Side-chain changes in a nanobody against a heavy-metal-associated domain

The target is a heavy-metal-associated domain-containing protein from Sphingobacteriaceae, or possibly one domain of it.

Target sequence: MDVLIFKTSVATPGQASRLQPLLSALADIKQYTFDLEDCDRVLRIVSSRIEPQTINHILRIAGFSCEELK

The binder is a 124-residue nanobody that starts as: DVQLVESGGGLVQPGGSLRLSCAASGFTASRYILGWFRQAPGKEREFIGAINWSRGRTLYAVSEKGRFTISRDNSKNTLYLQMNSLRPEDTAVYYCAAKLKGLDTKTASYYEYWGQGTLVTVSS

A model of the two together, with the target as the first chain:
Amino acid sequence: MDVLIFKTSVATPGQASRLQPLLSALADIKQYTFDLEDCDRVLRIVSSRIEPQTINHILRIAGFSCEELK
Amino acid sequence: DVQLVESGGGLVQPGGSLRLSCAASGFTASRYILGWFRQAPGKEREFIGAINWSRGRTLYAVSEKGRFTISRDNSKNTLYLQMNSLRPEDTAVYYCAAKLKGLDTKTASYYEYWGQGTLVTVSS
């Protein structure tokens, strides 16, 4: 189980909730959270084997920036 | 593993000032939030404030009223807590702690790494 942490441009709970169907479609995501109070607007993902590039792609298609914090 | 070591505690008179240090090692700055908590005798651990290390952005508990300032020195990997206008009710063991980003910053149970604590006593 890996924890992936991303800086994003997701600014509001409404924006975060619109991503829920896309993220929930990925069976390898065990849980995810948004911390929008963090100045990095963090997306935290617990997963078994999702590549960070998959998450980057999903957010970019939805109109948001996404950068993994390594 | 992240290791945290607090220093700078001691006895200080009411109205005085004290600066605590937390030497941090083994953490990846981009992934971690570092914070200060305190625990007075017979009370639960209380959030004081935290810093997003890579961005330098601070968050404080509302109750601190600007008496406490959190800062960091990247070159020394050291977190500081400057405490001014100290009162007897500030007497506590002060802890430095670290958590991964993404979970609530004020919640002590999300902090995975803790120092041993440094005692601050405010008394005349």

Numbering runs sequentially along each chain and follows no antibody scheme. The target's site combines strand residues (Val3, Ile5, Lys7, Thr33, Asp35, Val42, Arg44), an acidic loop (Glu37, Asp38, Cys39, Asp40) and the chain's end (Leu69, Lys70). All structures and outcomes here come from predictions of the interface, and none has been measured.

At the start, Ser30 and Arg31 in the nanobody's first binding loop, CDR1, meet the end of the target chain. Asn52, Arg55 and Arg57 in CDR2 face the acidic loop, while CDR3 residues 100 to 104 lie along the strands and beside that loop. Every mutation is in the binder, and each mutant is built on and compared with the running best, initially the starting design.

Modeling suggests that, upon K101I, the binder loses much of its affinity. Lys101 forms a salt bridge, a pairing of opposite charges, with target Asp40 and rests against target Val42. Isoleucine offers hydrocarbon but no charge, and the mutant cannot be placed reliably on the target.

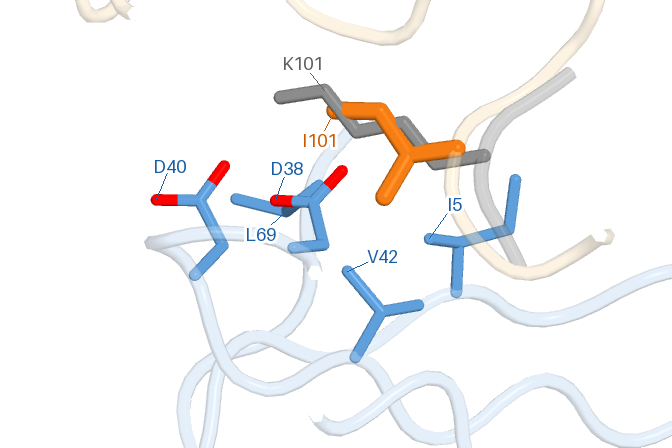
K101I laid onto the earlier design's pose near target Asp40 and Val42, with the old side chain gray, the new one orange and target residues blue. Only one of the repeated predictions is pictured each time, with dashes for its possible hydrogen bonds; the description keeps to bonds found in a majority of the models.

Upon R55E/K101H, the complex is predicted to form far less readily. Binder Arg55 and Lys101 both pair with target Asp40, and without them no dependable pose emerges. Glutamate might suit nearby target Lys7 yet repel Asp40, but this mutant cannot separate the two mutations.

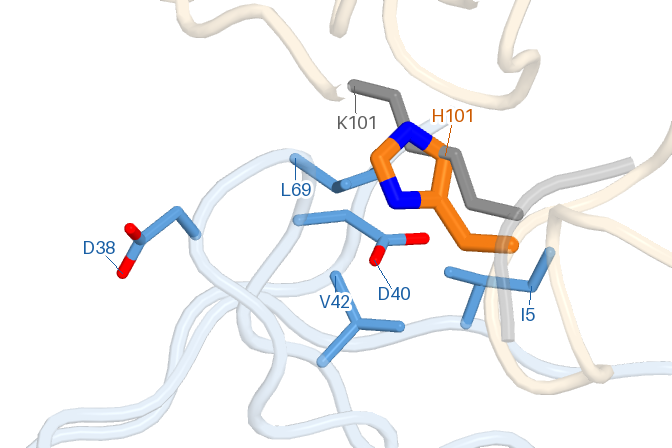
The K101H mutation of R55E/K101H, near target Asp38, Asp40 and Val42.

The prediction is that G102V greatly weakens binding. The backbone of Gly102 hydrogen-bonds to target Thr33, whereas the mutant has no clear placement. Glycine permits close approach and unusual backbone angles, and branched valine may interfere with either.

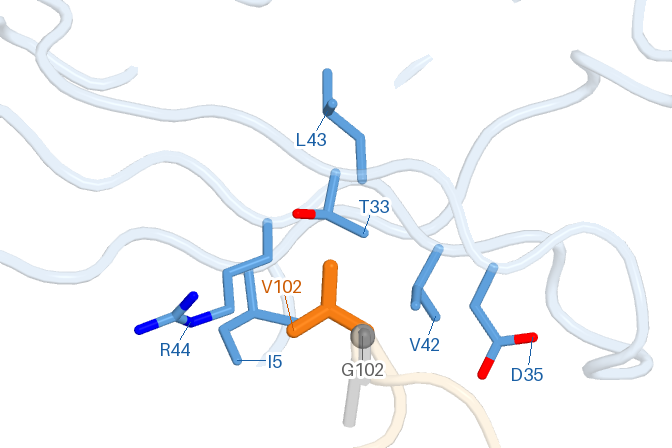
G102V beside target Thr33, Asp35 and Arg44.

With K101H alone, modeled affinity falls steeply. The pose that pairs Lys101 with target Asp40 gives way to an uncertain one, even with binder Arg55 intact. Histidine is shorter than lysine and mostly neutral, so it is probably a poor partner for that aspartate.

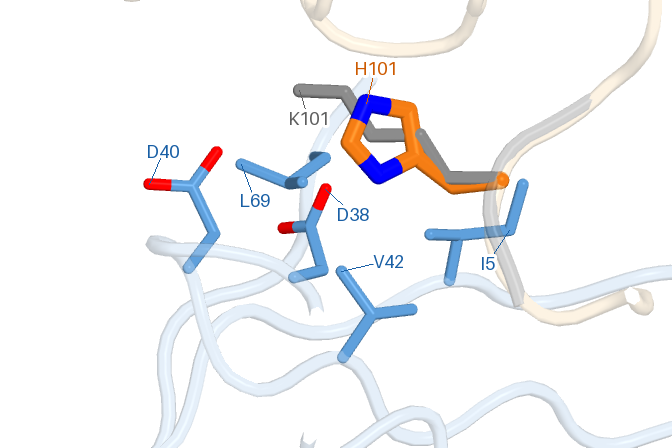
K101H with target Ile5, Asp40 and Val42.

Upon R31T, the complex is expected to form less readily. Arg31 hydrogen-bonds to the backbone of target Val3 and Leu69 and lies against Ile5, Leu69 and Lys70. Threonine is likely too short to span these residues, and the model settles on no trustworthy arrangement.

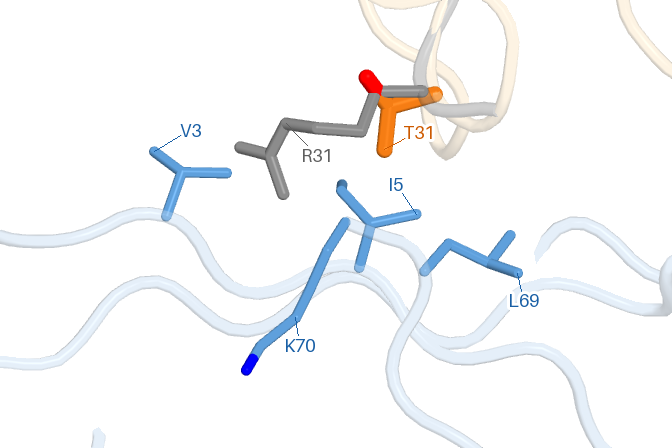
R31T near target Val3, Ile5, Leu69 and Lys70.

My reading of the prediction is that R31K weakens binding. Lysine keeps the positive charge, yet the binder's position becomes uncertain. This suggests that the target backbone at Val3 and Leu69 favors arginine's flat guanidinium group, which donates hydrogen bonds in several directions.

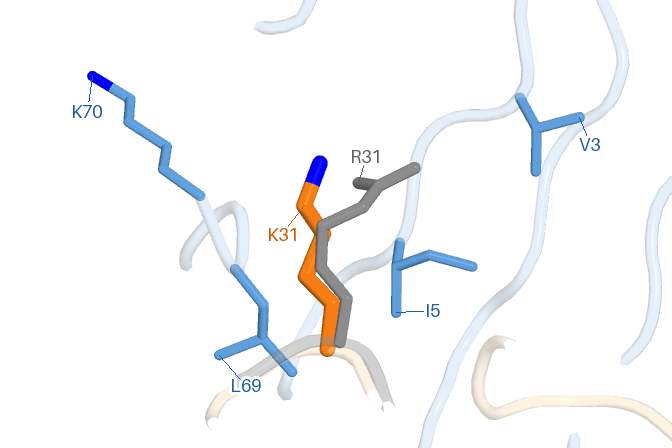
R31K near target Val3, Ile5, Leu69 and Lys70.

Modeling suggests that R31F costs the binder a great deal of affinity. No reliable complex is found. Phenylalanine could in principle cover target Ile5 and Leu69, but its ring cannot supply arginine's hydrogen bonds.

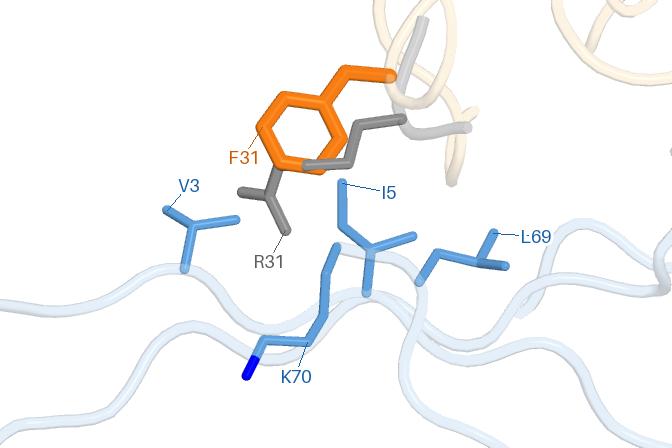
R31F with target Val3, Ile5 and Leu69.

Upon R31S, the modeled complex forms far less readily. Its geometry is too uncertain to assign contacts. Serine can hydrogen-bond, but presumably lacks both arginine's reach and its packing surface.

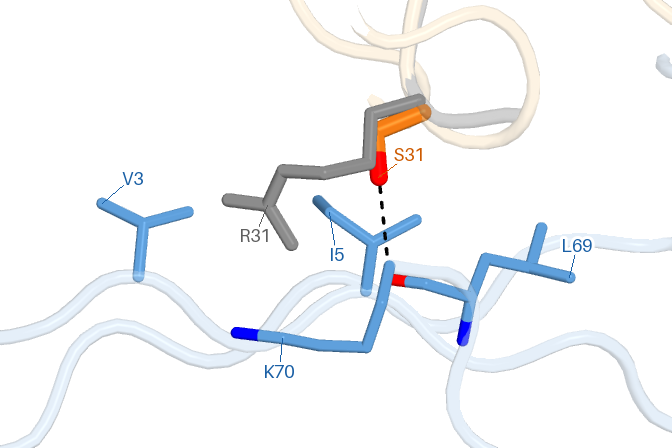
R31S beside target Val3, Leu69 and Lys70.

The expectation is that K106R greatly strengthens binding. Lys106 in CDR3 has no consistent partner, whereas Arg106 forms a salt bridge with target Glu37, and binder Leu59 also settles against that glutamate. The charge is unchanged, so arginine's longer reach and broader tip probably explain the gain. This mutant becomes the running best.

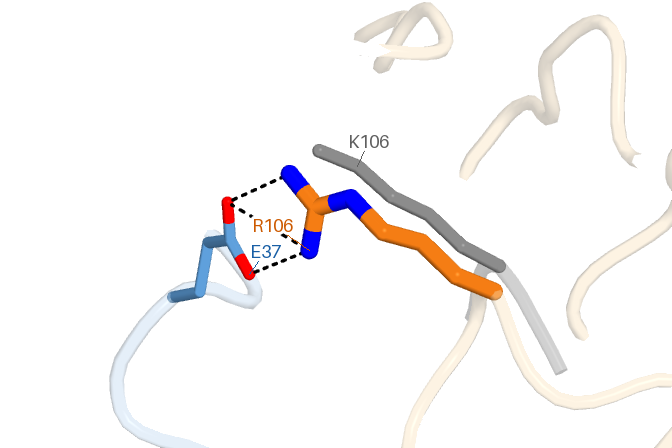
K106R with target Glu37.

Modeling indicates that, upon R31D, the binder loses much of its affinity. Even with Arg106 present, it finds no convincing pose. Short, negative aspartate cannot donate the hydrogen bonds that Arg31 offers the target backbone, which may account for the loss.

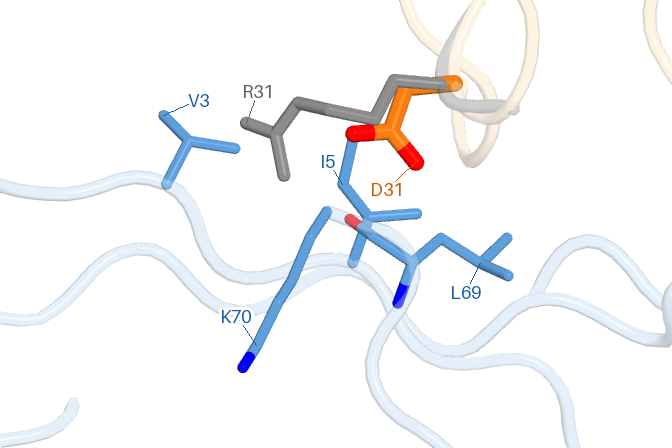
R31D laid onto the earlier design's pose near target Val3, Leu69 and Lys70.

Upon T28A, the complex is predicted to form more readily. Threonine and alanine alike only graze target Lys70, so their own contacts do not explain the result. Nearby binder Ser30 gains packing against target Leu69, perhaps through a small adjustment of CDR1. T28A joins K106R in the running best.

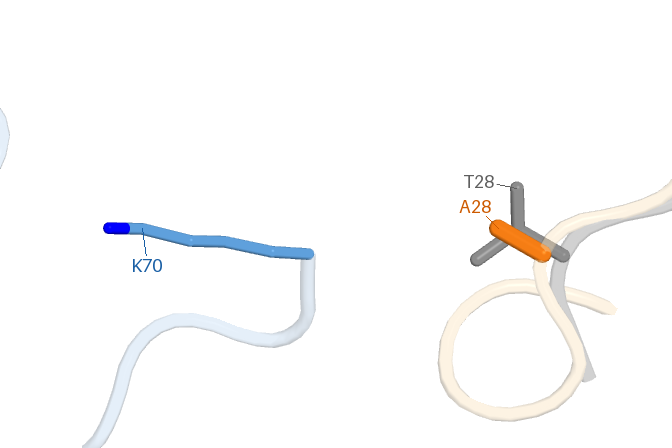
T28A beside target Lys70.

The prediction is that S30G/R55Y sharply weakens binding. Ser30 touches target Leu69 and hydrogen-bonds to the backbone of Lys70, while Gly30 merely brushes the target. Tyr55 hydrogen-bonds to target Lys7 and Asp40 but gives up the salt bridge to Asp40. Binder Asn52 also loses its hydrogen bond to Asp40, and binder Leu59 its contact with Glu37. Either mutation, or both, could be responsible.

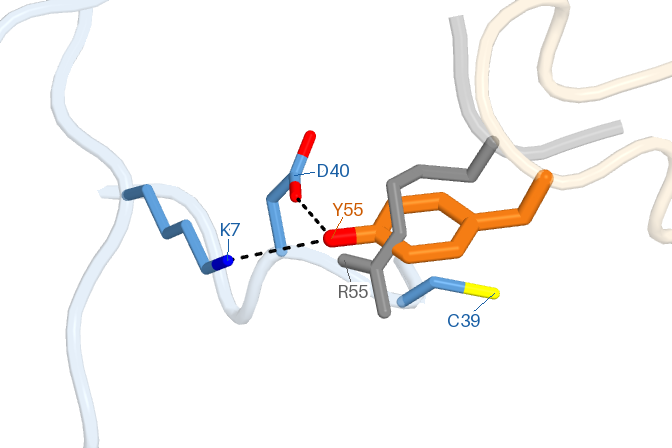
The R55Y mutation of S30G/R55Y, with target Lys7, Cys39 and Asp40.

With K101L, computed affinity drops a long way. Leucine could plausibly replace lysine's packing on target Val42 but not its salt bridge to Asp40, and the mutant has no well-defined pose.

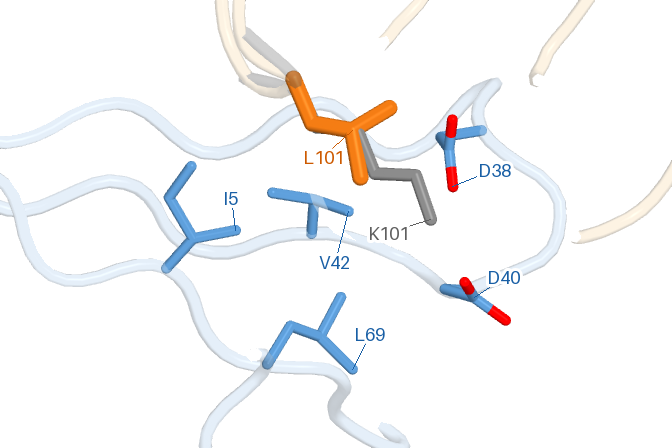
K101L near target Ile5, Asp40 and Val42.

Upon K101W/L103Q, the complex is expected to form much less readily. Bulky tryptophan removes a charge facing target Asp40, and polar glutamine replaces the leucine lying against target Arg44. No dependable pose results. The other Lys101 mutants suggest that losing lysine could be enough, so the effect of L103Q remains unknown.

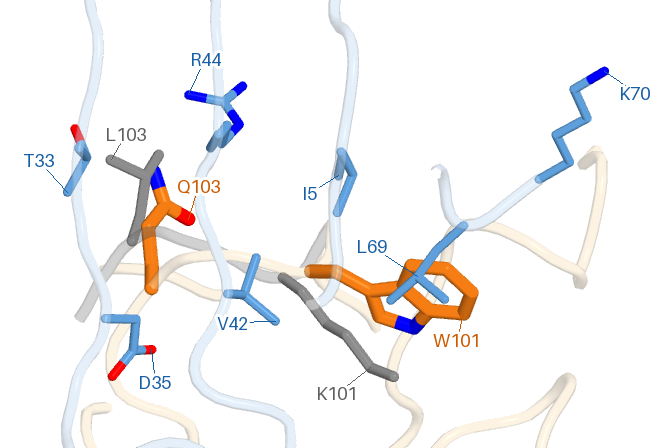
K101W/L103Q with target Ile5, Thr33, Val42 and Arg44.

My reading of the model is that R31W greatly weakens binding. Tryptophan is large and can donate a hydrogen bond, yet the binder cannot be positioned with confidence. Its rigid rings probably cannot follow arginine's path to the backbone of target Val3 and Leu69.

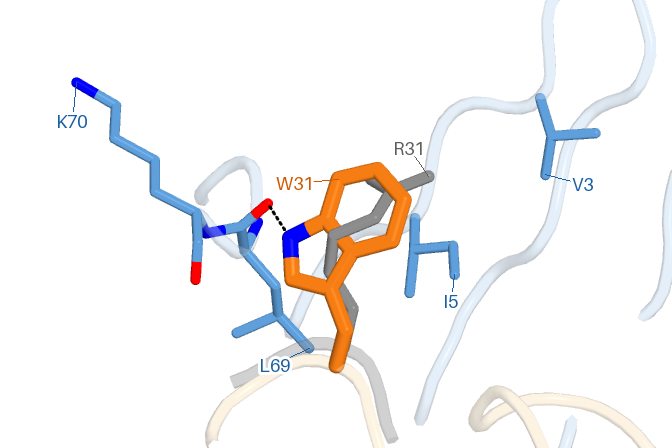
R31W near target Val3, Ile5, Leu69 and Lys70.

Modeling suggests that, upon I33H/T105R, the binder gains affinity. Ile33 only skims target Asp38, whereas His33 hydrogen-bonds to it. Thr105 hardly reaches target Asp35, whereas Arg105 forms salt bridges with Asp35 and Glu37. These polar contacts apparently outweigh the packing lost by binder Arg31 and Leu100 on target Ile5 and by binder Leu59 on Glu37. Neither mutation can take sole credit, and both enter the running best.

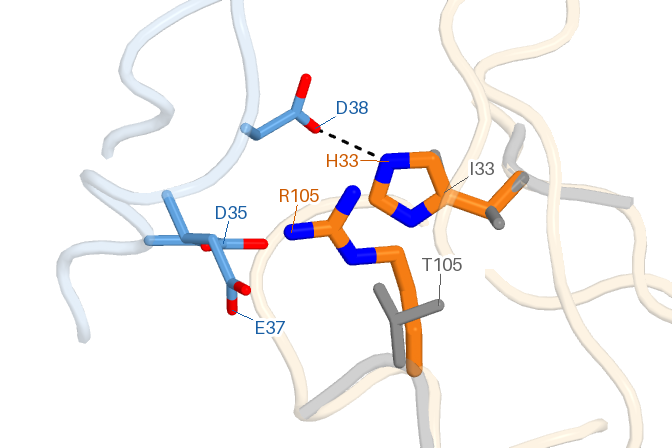
I33H/T105R with target Asp35, Glu37 and Asp38.

Upon K101L in this new background, the complex is predicted to form less readily. This time a pose holds: Leu101 lies against target Ile5 and Val42, and binder Asn52 gains contact with target Cys39, but the salt bridge from position 101 to Asp40 is gone. The penalty is smaller than before, perhaps because His33 and Arg105 help hold the binder in place.

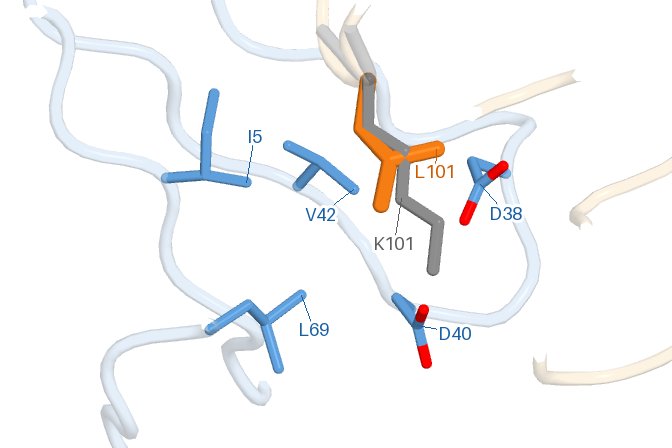
K101L beside target Ile5, Asp38, Asp40 and Val42.

The expectation is that R105Y weakens binding. Tyrosine hydrogen-bonds to target Asp35 and rests on Asp35 and Glu37, replacing arginine's salt bridges. Binder Arg31, Leu59 and Leu100 recover their earlier packing, while binder Arg55 loses its packing against Asp40. Charge pairing here seems worth more than the recovered contacts.

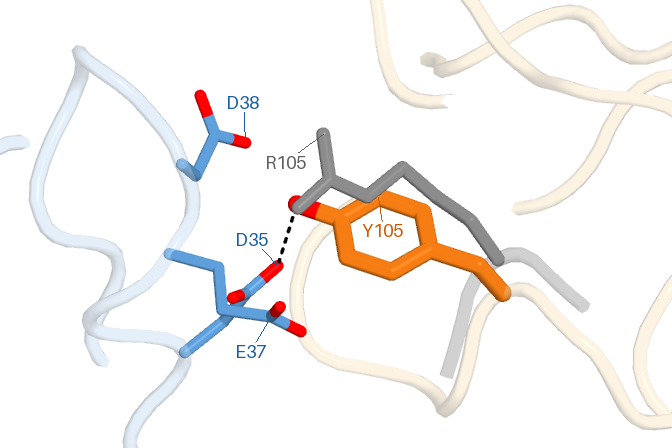
R105Y with target Asp35, Glu37 and Asp38.

Modeling indicates that, upon L100Y, the binder loses much of its affinity. Leu100 in the running best sits against target Val3, and tyrosine touches both Val3 and Ile5. The contacts do not explain the loss, although a larger ring with a polar tip may fit this nonpolar patch poorly.

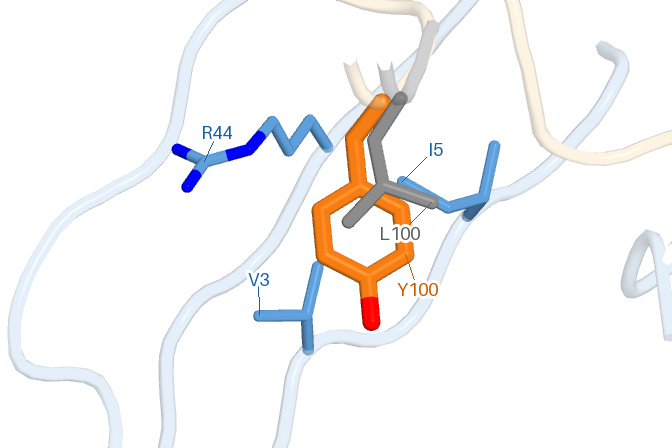
L100Y near target Val3, Ile5 and Arg44.

The best design of the series carries T28A/I33H/T105R/K106R. It is predicted to bind far better than the start, and its interface is modeled with confidence.

Final sequence: DVQLVESGGGLVQPGGSLRLSCAASGFAASRYHLGWFRQAPGKEREFIGAINWSRGRTLYAVSEKGRFTISRDNSKNTLYLQMNSLRPEDTAVYYCAAKLKGLDRRTASYYEYWGQGTLVTVSS

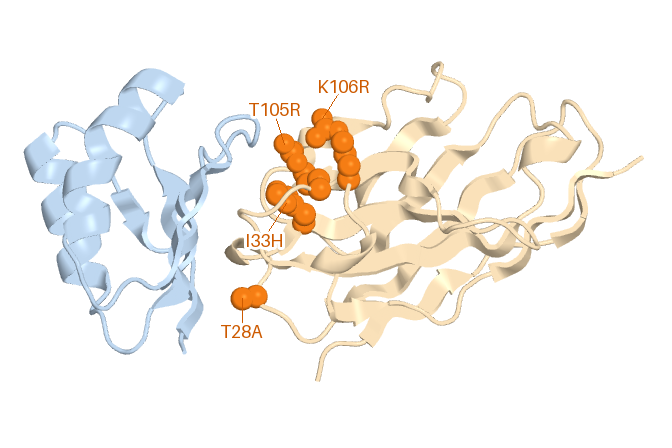
The whole final complex, with the target pale blue, the binder pale orange and the side chains that differ from the start as orange spheres.

The predictions favor a binder that meets this target's acidic residues with long, positive side chains: Arg55 and Lys101 at target Asp40, Arg105 at Asp35 and Glu37, and Arg106 at Glu37. Binder His33 and Asn52 add hydrogen bonds to the acidic loop. Charge alone seems insufficient, since arginine outranks lysine at both 106 and 31. Arg31, which reaches the target backbone, is preferred to every replacement tried.

Around these anchors, the predictions favor a binder with glycine at 102 next to target Thr33, leucine over tyrosine at 100, and alanine over threonine at 28. Ser30, Arg55 and Leu103 are reasonable to keep, although each is changed only alongside another mutation. They disfavor replacing Arg31, adding bulk at 100 or 102, and trading the salt bridges at 101 or 105 for nonpolar or aromatic packing.